A helical protein surface that mixes hydrocarbon with charge poses a double problem: a binder must cover the nonpolar patches while leaving the neighboring polar groups with partners or with water. The target here is an Hpt domain-containing protein from Gammaproteobacteria, possibly one domain of a longer chain, and the binder is an antibody Fv. All structures and binding effects described here are computed, and none is measured.

Target sequence: MNQNGKSSSDSVAIQLAELQESYILKLDQKLSEILNLWLSSKTSNHSKESMHKLYRAVHAVAGTSSILNITQVSRVCIEIQNILLPMTNGSSDEDQNIALLEDQFKKLDLVFKNRDFNPKPINLNN

Starting heavy and light chains: VH: DVQLKQSGPGLVQPSQSLSITCTVSGFSLTTYLVHWVRQSPGKGLEWLGVIFLGGDTLYNAAFISRLTISKDNSKSQVFFKMNSLQANDTGIYYCGRIFGLYTIDYWGQGTSVTVSS VL: DIQMTQTTSSLSASLGDRVTISCRASQDISNSLNWYQQKPDGTVKLLIYYAKNLASGVPSRFSGSGSGTDYSLTISNLEQEDIATYFCQQGDDSTLTFGGGTKLEIK

Backbone model:
């Protein structure tokens, strides 16, 4: 036990909170980039190359925000990546998927604009 | 502190070119798009074009033949050039930062352009 | 392109009044509507995004409403600093189209 009365589980919780805070500081740039990749995909009429690039950016944020319990962001990014994945494989109806993506990117845009980045606490068997 | 500061001439002769430099601070051109919009007495606010993060551009079809937008990320500058100005190009020209999708949250102070004949 | 119409080009009102400015889109824009304020000196700022959400630093006397094709900006308790031209702008597709503006003056 350290002199501050903290256990090893408290130290892990503090480190995870610092990772959340550090990642939240980066989210402005990451979400801006994703939204701008979506806008840029329109210049190529949603080419497979542009959608694959978009998928990679969304997938990275979905994964990290999920682990760090930033649920408003992770929830929307997971829905977006699930629509994008079949499109990168050429296995789905592109017009229907573009319409679904329009709806989801508007939701992500609102999360971004409202700064809905506040994480739920990460539970480590308190 | 997000700012977009515009420079450029206010008076232009017919058939000459307009050049405006938009110098940004408080954000990176590697993170945010910059749009150009003008306000004219005859047509109000018109979107002119956008420069994307990678340097690609999209222009309003009415201006594509005479408009060039470019940028220098390291100098935090966006460059606007429009050729062959005529009297109906008189107006106020703005650069603006895109905020997420299709929203301009910070505008430059505007460059008032008069095309005298 | 989506056409944005502000049929009232000019309004006069008294300090303390409630003022409503209307905007119509040529098609359903699913609340993807922005409002901007242009001051007499030409400076422009974002007031409202997604029809009803106040941008950072905008006084609560501003509010947005509407859906589908019909939208409104309301200023409650009009103040001197609210002398400006107000523009709507659709954010529903890849083009940015603006309403013609409504110039607000104090009587």
């Amino acid at each position: 036990m350290n002199q501050n009365g903290k256990s090893s589980s408290d130290s892990v919780a503090i480190q995870l909170a610092e990772l959340q805070e550090s990642y939240i500081l980066k989210l402005d740039q990451k979400l801006s980039e994703i939204l701008n990749l979506w806008l840029s995909s329109k210049t190529s009429n949603h080419s497979k190359e542009s959608m694959h690039k978009l998928y990679r950016a969304v997938h990275a944020v979905a994964g990290t925000s999920s682990i760090l319990n930033i649920t408003q962001v992770s929830r929307v990014c997971i829905e977006i990546q699930n629509i994008l994945l079949p499109m990168t494989n050429g296995s789905s109806d592109e017009d229907q998927n573009i319409a679904l993506l329009e709806d989801q990117f508007k939701k992500l845009d609102l999360v971004f604009k409202n700064r809905d980045f506040n994480p739920k606490p990460i539970n480590l068997n308190n | 502190d997000v700012q977009l500061k515009q420079s450029g001439p206010g008076l232009v002769q017919p058939s000459q070119s307009l050049s405006i430099t938009c110098t940004v601070s408080g954000f990176s051109l590697t993170t945010y798009l910059v749009h150009w919009v003008r306000q004219s007495p005859g047509k109000g606010l018109e979107w002119l074009g956008v420069i994307f993060l990678g340097g690609d551009t999209l222009y309003n079809a009415a201006f594509i033949s005479r408009l060039t937008i470019s940028k220098d990320n390291s100098k935090s500058q966006v460059f606007f050039k429009m050729n062959s100005l005529q009297a109906n190009d008189t107006g106020i020209y703005y650069c603006g930062r895109i905020f997420g999708l299709y929203t301009i949250d910070y505008w430059g102070q505007g460059t008032s352009v008069t095309v005298s004949s | 392109d989506i056409q944005m119409t502000q049929t009232t080009s000019s309004l006069s009102a008294s300090l303390g009044d409630r003022v409503t400015i209307s905007c119509r889109a040529s098609q359903d824009i699913s609340n993807s509507l922005n409002w901007y304020q242009q001051k007499p000196d030409g400076t422009v700022k974002l007031l409202i995004y997604y029809a009803k959400n106040l941008a950072s630093g905008v006084p609560s006397r501003f509010s947005g409403s509407g859906s589908g094709t019909d939208y409104s900006l309301t200023i409650s308790n009009l103040e001197q600093e609210d002398i400006a031209t107000y523009f709507c702008q659709q954010g529903d597709d890849s083009t940015l189209t603006f309403g013609g503006g409504t110039k607000l003056e104090i009587k």

Numbering runs sequentially along each chain. Binder residues are identified as heavy-chain or light-chain, and all others belong to the target.

The site places L35, W38, L39 and F105 among polar residues such as N36, K42, K106, D109 and K113. Initially, heavy-chain L101 lies against those nonpolar side chains, heavy-chain CDR-H1 and CDR-H2 meet the helix around N36, and light-chain Y49 and Y50 contact the region around K113. Each design is compared with the baseline, the best design so far.

## Design 1: CDR-H1 and CDR-H2

Heavy-chain L33I+F52L gives a poorer predicted binder. Heavy-chain I33 keeps the leucine's contact with N36 and adds L39, while heavy-chain L52 retains S40 and T43 but gives up L39. Farther away, hydrogen bonds from heavy-chain F99 to K113 and light-chain Y49 to N114 disappear, although light-chain N53 picks up N114. The altered shapes may shift the Fv, but neither change can be blamed separately.

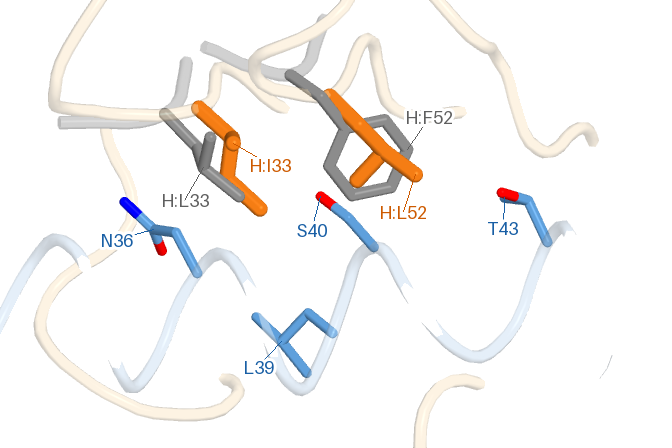
Heavy-chain L33I+F52L near N36, L39, S40 and T43, with old side chains gray, new ones orange and target residues blue. Here and below, any dashes link polar atoms that lie close in one sampled model; some don't hold up in repeat predictions, and the text doesn't count them.

## Design 2: CDR-H2 and CDR-L2

Heavy-chain L53D + light-chain N53Y is favored by the calculation. Where leucine only rests against N36, heavy-chain D53 also hydrogen-bonds to it, as suits an amide neighbor. Light-chain Y53 lays its ring against L110 and N114, which the smaller asparagine only grazes. Either change could outweigh the lost hydrogen bond between heavy-chain T103 and K113. Both enter the baseline.

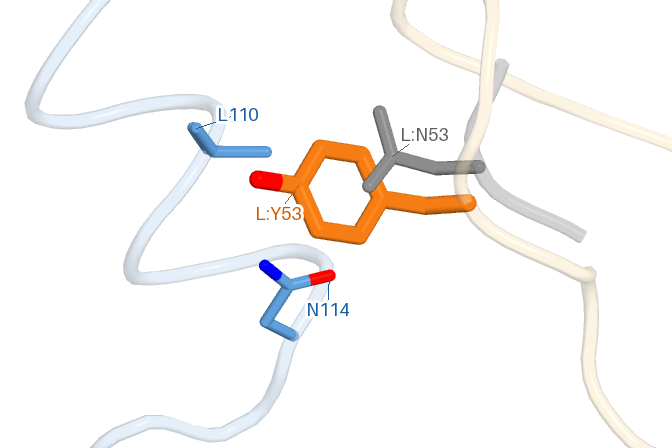
Light-chain N53Y beside L110 and N114.

## Design 3: CDR-H1 and CDR-H3

With heavy-chain L33E+L101G, the Fv is far less likely to bind, by the model. No reliable placement emerges, so only the old contacts offer clues. Heavy-chain L101 covers L35, W38, L39 and F105, which glycine has no side chain to do, and glutamate puts a charge where heavy-chain L33 meets N36. Both are plausible liabilities.

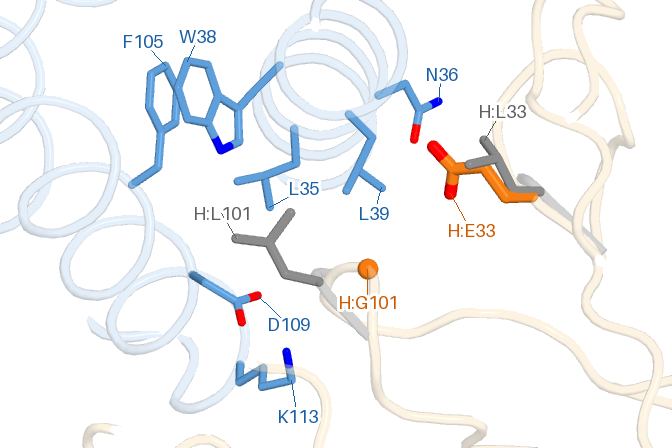
Heavy-chain L33E+L101G laid onto the earlier pose, near L35, N36, W38, L39 and F105.

## Design 4: CDR-H1 and CDR-H2

Heavy-chain Y32F+D53T leaves predicted binding about the same. Without its hydroxyl, heavy-chain F32 loses the hydrogen bond to D28, and heavy-chain T53 only brushes N36. Meanwhile heavy-chain L33 reaches L39 and heavy-chain T103 regains its bond to K113. The lost bonds appear dispensable or readily offset, and the baseline stands.

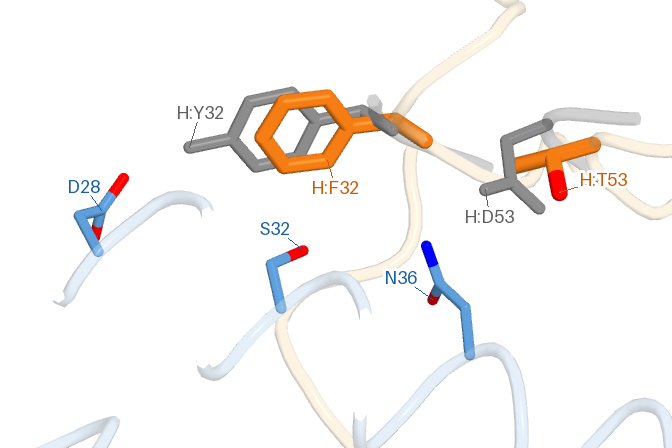
Heavy-chain Y32F+D53T with D28, S32 and N36.

## Design 5: Light-chain framework and CDR-L2

Light-chain Y49P+Y53F is expected to be a much weaker binder. The model cannot settle on a complex. In the baseline, light-chain Y49 lies along K113 and hydrogen-bonds to its backbone and to N114. Proline cannot reproduce this and may distort the framework strand. That seems a likelier cause than removing the hydroxyl of light-chain Y53, though the changes are not separated.

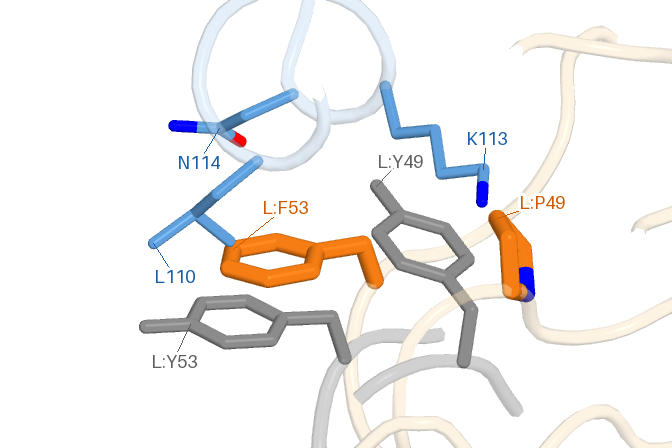
Light-chain Y49P+Y53F near L110, K113 and N114.

## Design 6: CDR-L3

For light-chain S94E, the predicted effect is positive. Serine makes no consistent target contact, whereas the longer glutamate lies against K42 and forms a salt bridge, despite the like charge of nearby E102. Heavy-chain T103 gains a hydrogen bond to K113 and light-chain D92 a backbone bond to K106, while heavy-chain D53 and L101 lose close contact with N36 and L39, respectively. The benefit belongs to this single change, probably through both charge pairing and small adjustments elsewhere. Light-chain E94 joins the baseline.

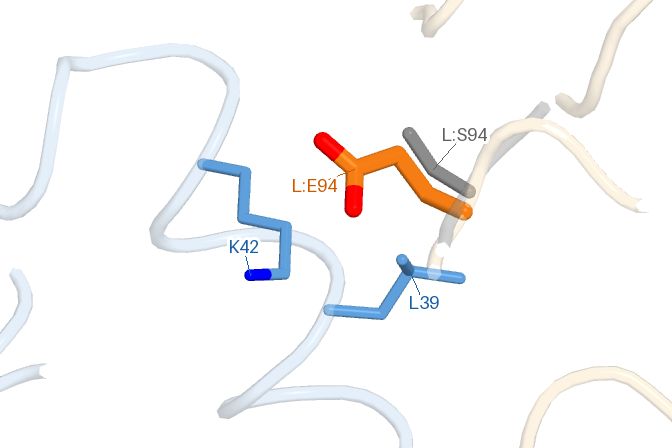
Light-chain S94E with L39 and K42.

## Design 7: CDR-H1

Heavy-chain T31I is neither favored nor disfavored by the calculation. Isoleucine keeps the contact with Q29 and the backbone hydrogen bond to N36, which needs no side-chain hydroxyl. Heavy-chain D53 and L101 recover their contacts, while light-chain E94 loses K42. That salt bridge alone may therefore not explain the glutamate's benefit. The baseline keeps threonine.

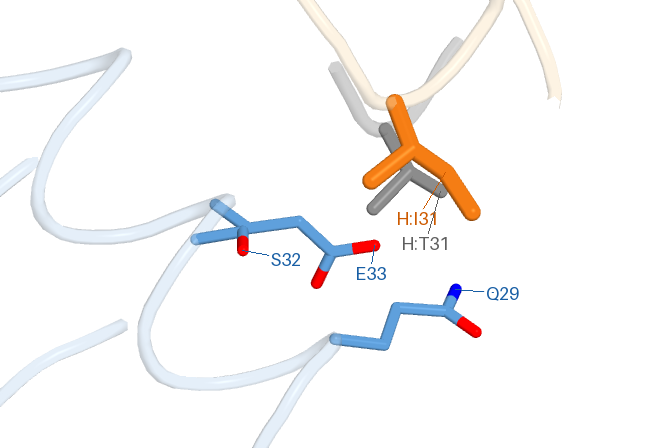
Heavy-chain T31I near Q29, S32 and E33.

## Design 8: CDR-H1 and CDR-L3

The predicted effect of heavy-chain Y32W + light-chain E94D is negative. Tryptophan gives up the bond to D28 and only skims S32 and F112, and heavy-chain T31 loses Q29. Light-chain D94 keeps the negative charge but has no lasting target contact, presumably because it is a methylene too short for K42. Lost reach, added bulk or both may be responsible.

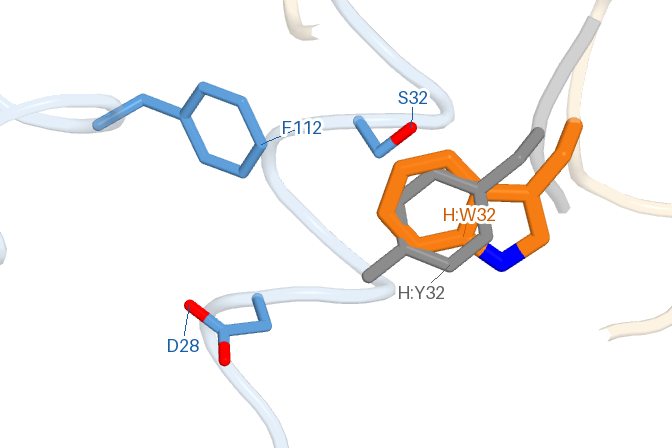
Heavy-chain Y32W with D28, S32 and F112.

## Design 9: CDR-H1 and CDR-H3

Heavy-chain L33K+Y102H makes a far poorer predicted binder. Its position on the target is uncertain. Lysine replaces the leucine next to N36, and histidine offers a smaller, more polar ring where heavy-chain Y102 covers L39. Either charge at heavy-chain position 33 has now accompanied a large loss, suggesting that charge is hard to accommodate there, but each comes with a second change.

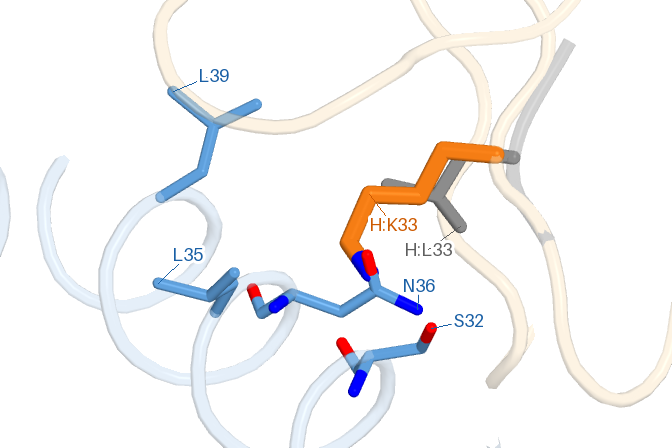
Heavy-chain L33K laid onto the earlier pose, near S32, L35, N36 and L39.

## Design 10: CDR-H1 and CDR-L3

Heavy-chain Y32F + light-chain D92Y is about as likely to bind as the baseline, by the model. Heavy-chain F32 trades the bond to D28 for contact with S32. Light-chain Y92 lies against K106 in place of the aspartate's salt bridge and backbone hydrogen bond. A ring can cover lysine's hydrocarbon stem, which may compensate. Neither change is kept.

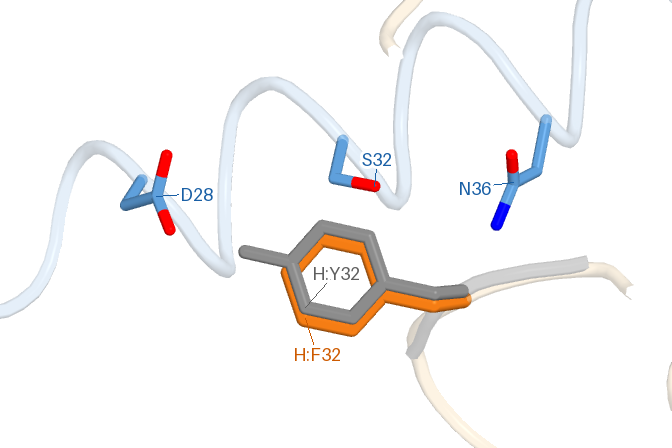
Heavy-chain Y32F with D28, S32 and N36.

## Design 11: CDR-H2

With heavy-chain F52Y, the predicted effect is neutral. The ring still covers L39, S40 and T43, and the added hydroxyl finds no hydrogen-bond partner on the target. Heavy-chain L101 regains L39, while heavy-chain T103 and light-chain D92 lose hydrogen bonds. The hydroxyl seems to bring no net gain, and phenylalanine stays.

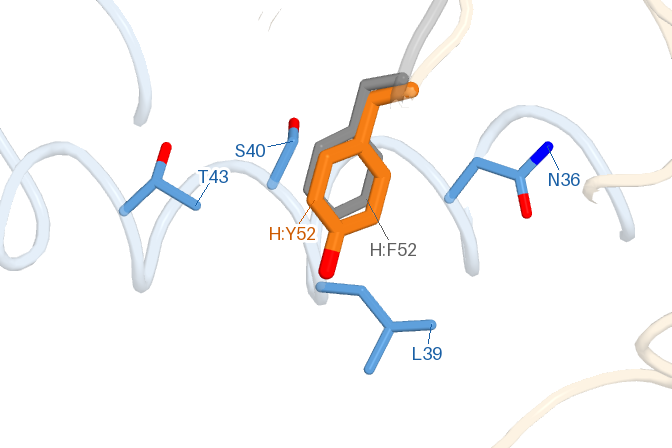
Heavy-chain F52Y beside N36, L39, S40 and T43.

## Design 12: CDR-L3

Light-chain D92Q is expected to bind about as well as the baseline. Glutamine replaces the salt bridge to K106 with a hydrogen bond, and light-chain S32 also bonds to that lysine, while light-chain E94 loses its bridge to K42. Neutral partners apparently serve K106 adequately, perhaps because water weakens exposed ion pairs. The baseline is unchanged.

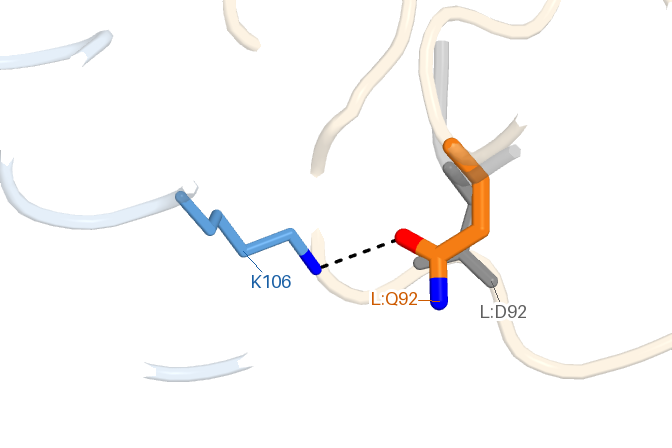
Light-chain D92Q beside K106.

## Design 13: CDR-H1

The calculation disfavors heavy-chain L33N. Asparagine hydrogen-bonds to N36 where leucine makes nonpolar contact, but heavy-chain T31 loses Q29 and heavy-chain Y32 its bond to D28. Regained contacts at heavy-chain D53 and L101 do not make up the difference. Because this change stands alone, it shows a preference for leucine over a polar residue of similar size. The new bond may not repay the cost of stripping water from the amide.

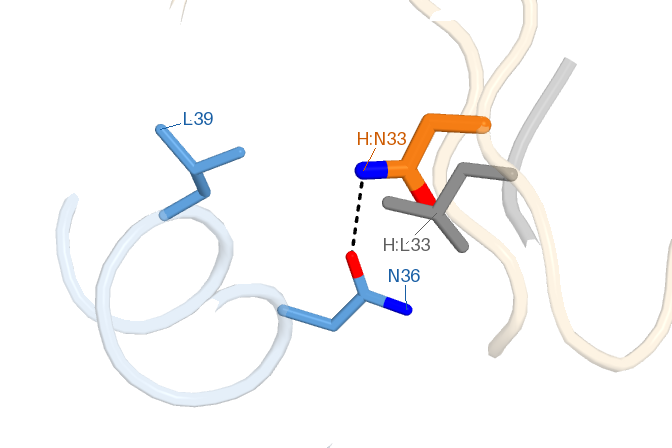
Heavy-chain L33N near N36 and L39.

## Design 14: CDR-H3 and light-chain framework

Heavy-chain L101V + light-chain Y49T is expected to be a weaker binder. Heavy-chain V101 keeps the backbone bonds to D109 and K113 and touches L35 and L39, but no longer reaches W38 or F105. Light-chain T49 still meets K113, without the tyrosine's hydrogen bonds. Heavy-chain Y102 gains a bond to K42, yet heavy-chain F99 loses its bond to K113. Both replacements seem too short, though their separate costs are unknown.

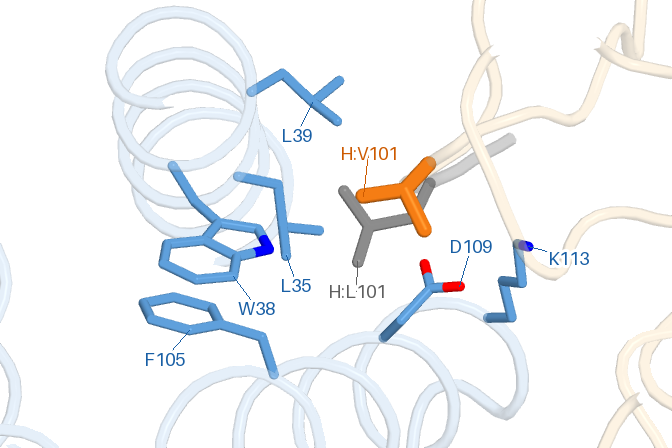
Heavy-chain L101V among L35, W38, L39, F105, D109 and K113.

## Design 15: CDR-H1 and CDR-H2

Heavy-chain Y32L+F52G is a comparable predicted binder. Heavy-chain L32 loses the bond to D28, and heavy-chain G52 leaves only glancing contact with S40 and T43. Heavy-chain L33 now covers L39 and gains a backbone bond to N36, while heavy-chain T31 moves from Q29 to E33. This rearrangement may offset the missing ring, so lost bulk at heavy-chain position 52 is a doubtful explanation for design 1. The baseline is retained.

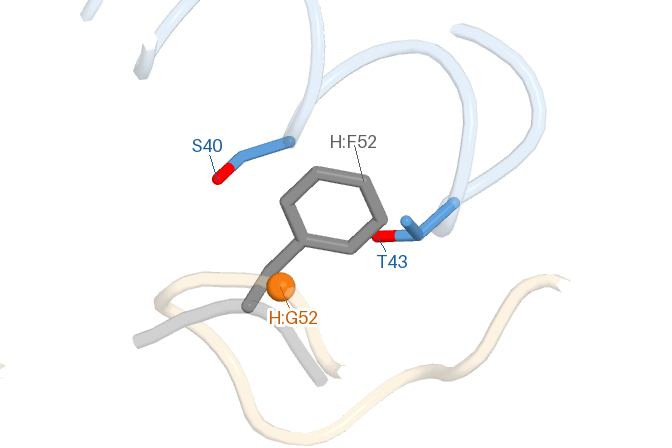
Heavy-chain F52G near S40 and T43, with the old binder laid onto the new pose.

## Design 16: CDR-H2

Heavy-chain D56Q makes no appreciable difference to predicted binding. The longer glutamine rests against T43, which aspartate scarcely reaches. This extra contact, probably at the exposed rim, seems to be worth little, and the change is not adopted.

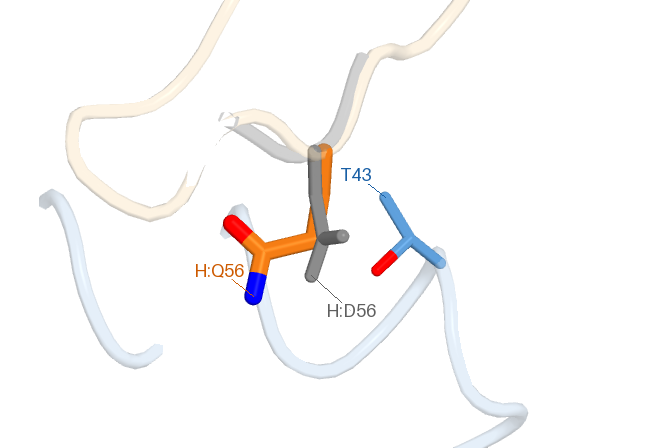
Heavy-chain D56Q beside T43.

## What the predictions favor

The best design overall is design 6, carrying heavy-chain L53D and light-chain N53Y+S94E. It is a far better predicted binder than the starting Fv, and its interface is modeled with confidence.

Final heavy and light chains: VH: DVQLKQSGPGLVQPSQSLSITCTVSGFSLTTYLVHWVRQSPGKGLEWLGVIFDGGDTLYNAAFISRLTISKDNSKSQVFFKMNSLQANDTGIYYCGRIFGLYTIDYWGQGTSVTVSS VL: DIQMTQTTSSLSASLGDRVTISCRASQDISNSLNWYQQKPDGTVKLLIYYAKYLASGVPSRFSGSGSGTDYSLTISNLEQEDIATYFCQQGDDETLTFGGGTKLEIK

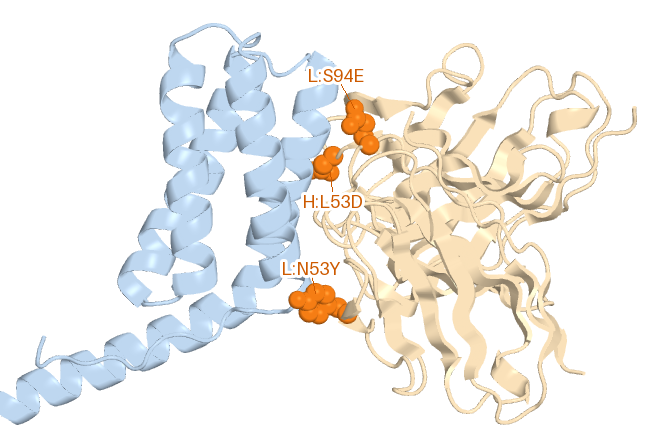
The whole final complex, with the target pale blue, the binder pale orange and side chains that differ from the start shown as orange spheres.

The predictions favor a nonpolar center with side chains long enough to reach their partners. Heavy-chain L101 spans L35, W38 and F105, heavy-chain Y102 covers L39, and heavy-chain L33 sits against N36. Alongside them, heavy-chain F99 and light-chain Y49 and Y50 set aromatic rings against K113 and supply hydrogen bonds in that region. Of these positions, only heavy-chain 33 is tested alone.

At the edges, the calculation favors light-chain E94 within reach of K42, and the combination of light-chain Y53 over L110 and N114 with heavy-chain D53 beside N36. Heavy-chain positions 31, 32, 52 and 56 and light-chain position 92 accept several substitutions without predicted gain.

The changes to avoid, by the model, are polar or charged residues at heavy-chain position 33 and, on the evidence of paired changes, shorter side chains at heavy-chain position 101 or light-chain position 94 and loss of the tyrosine at light-chain position 49 or heavy-chain position 102.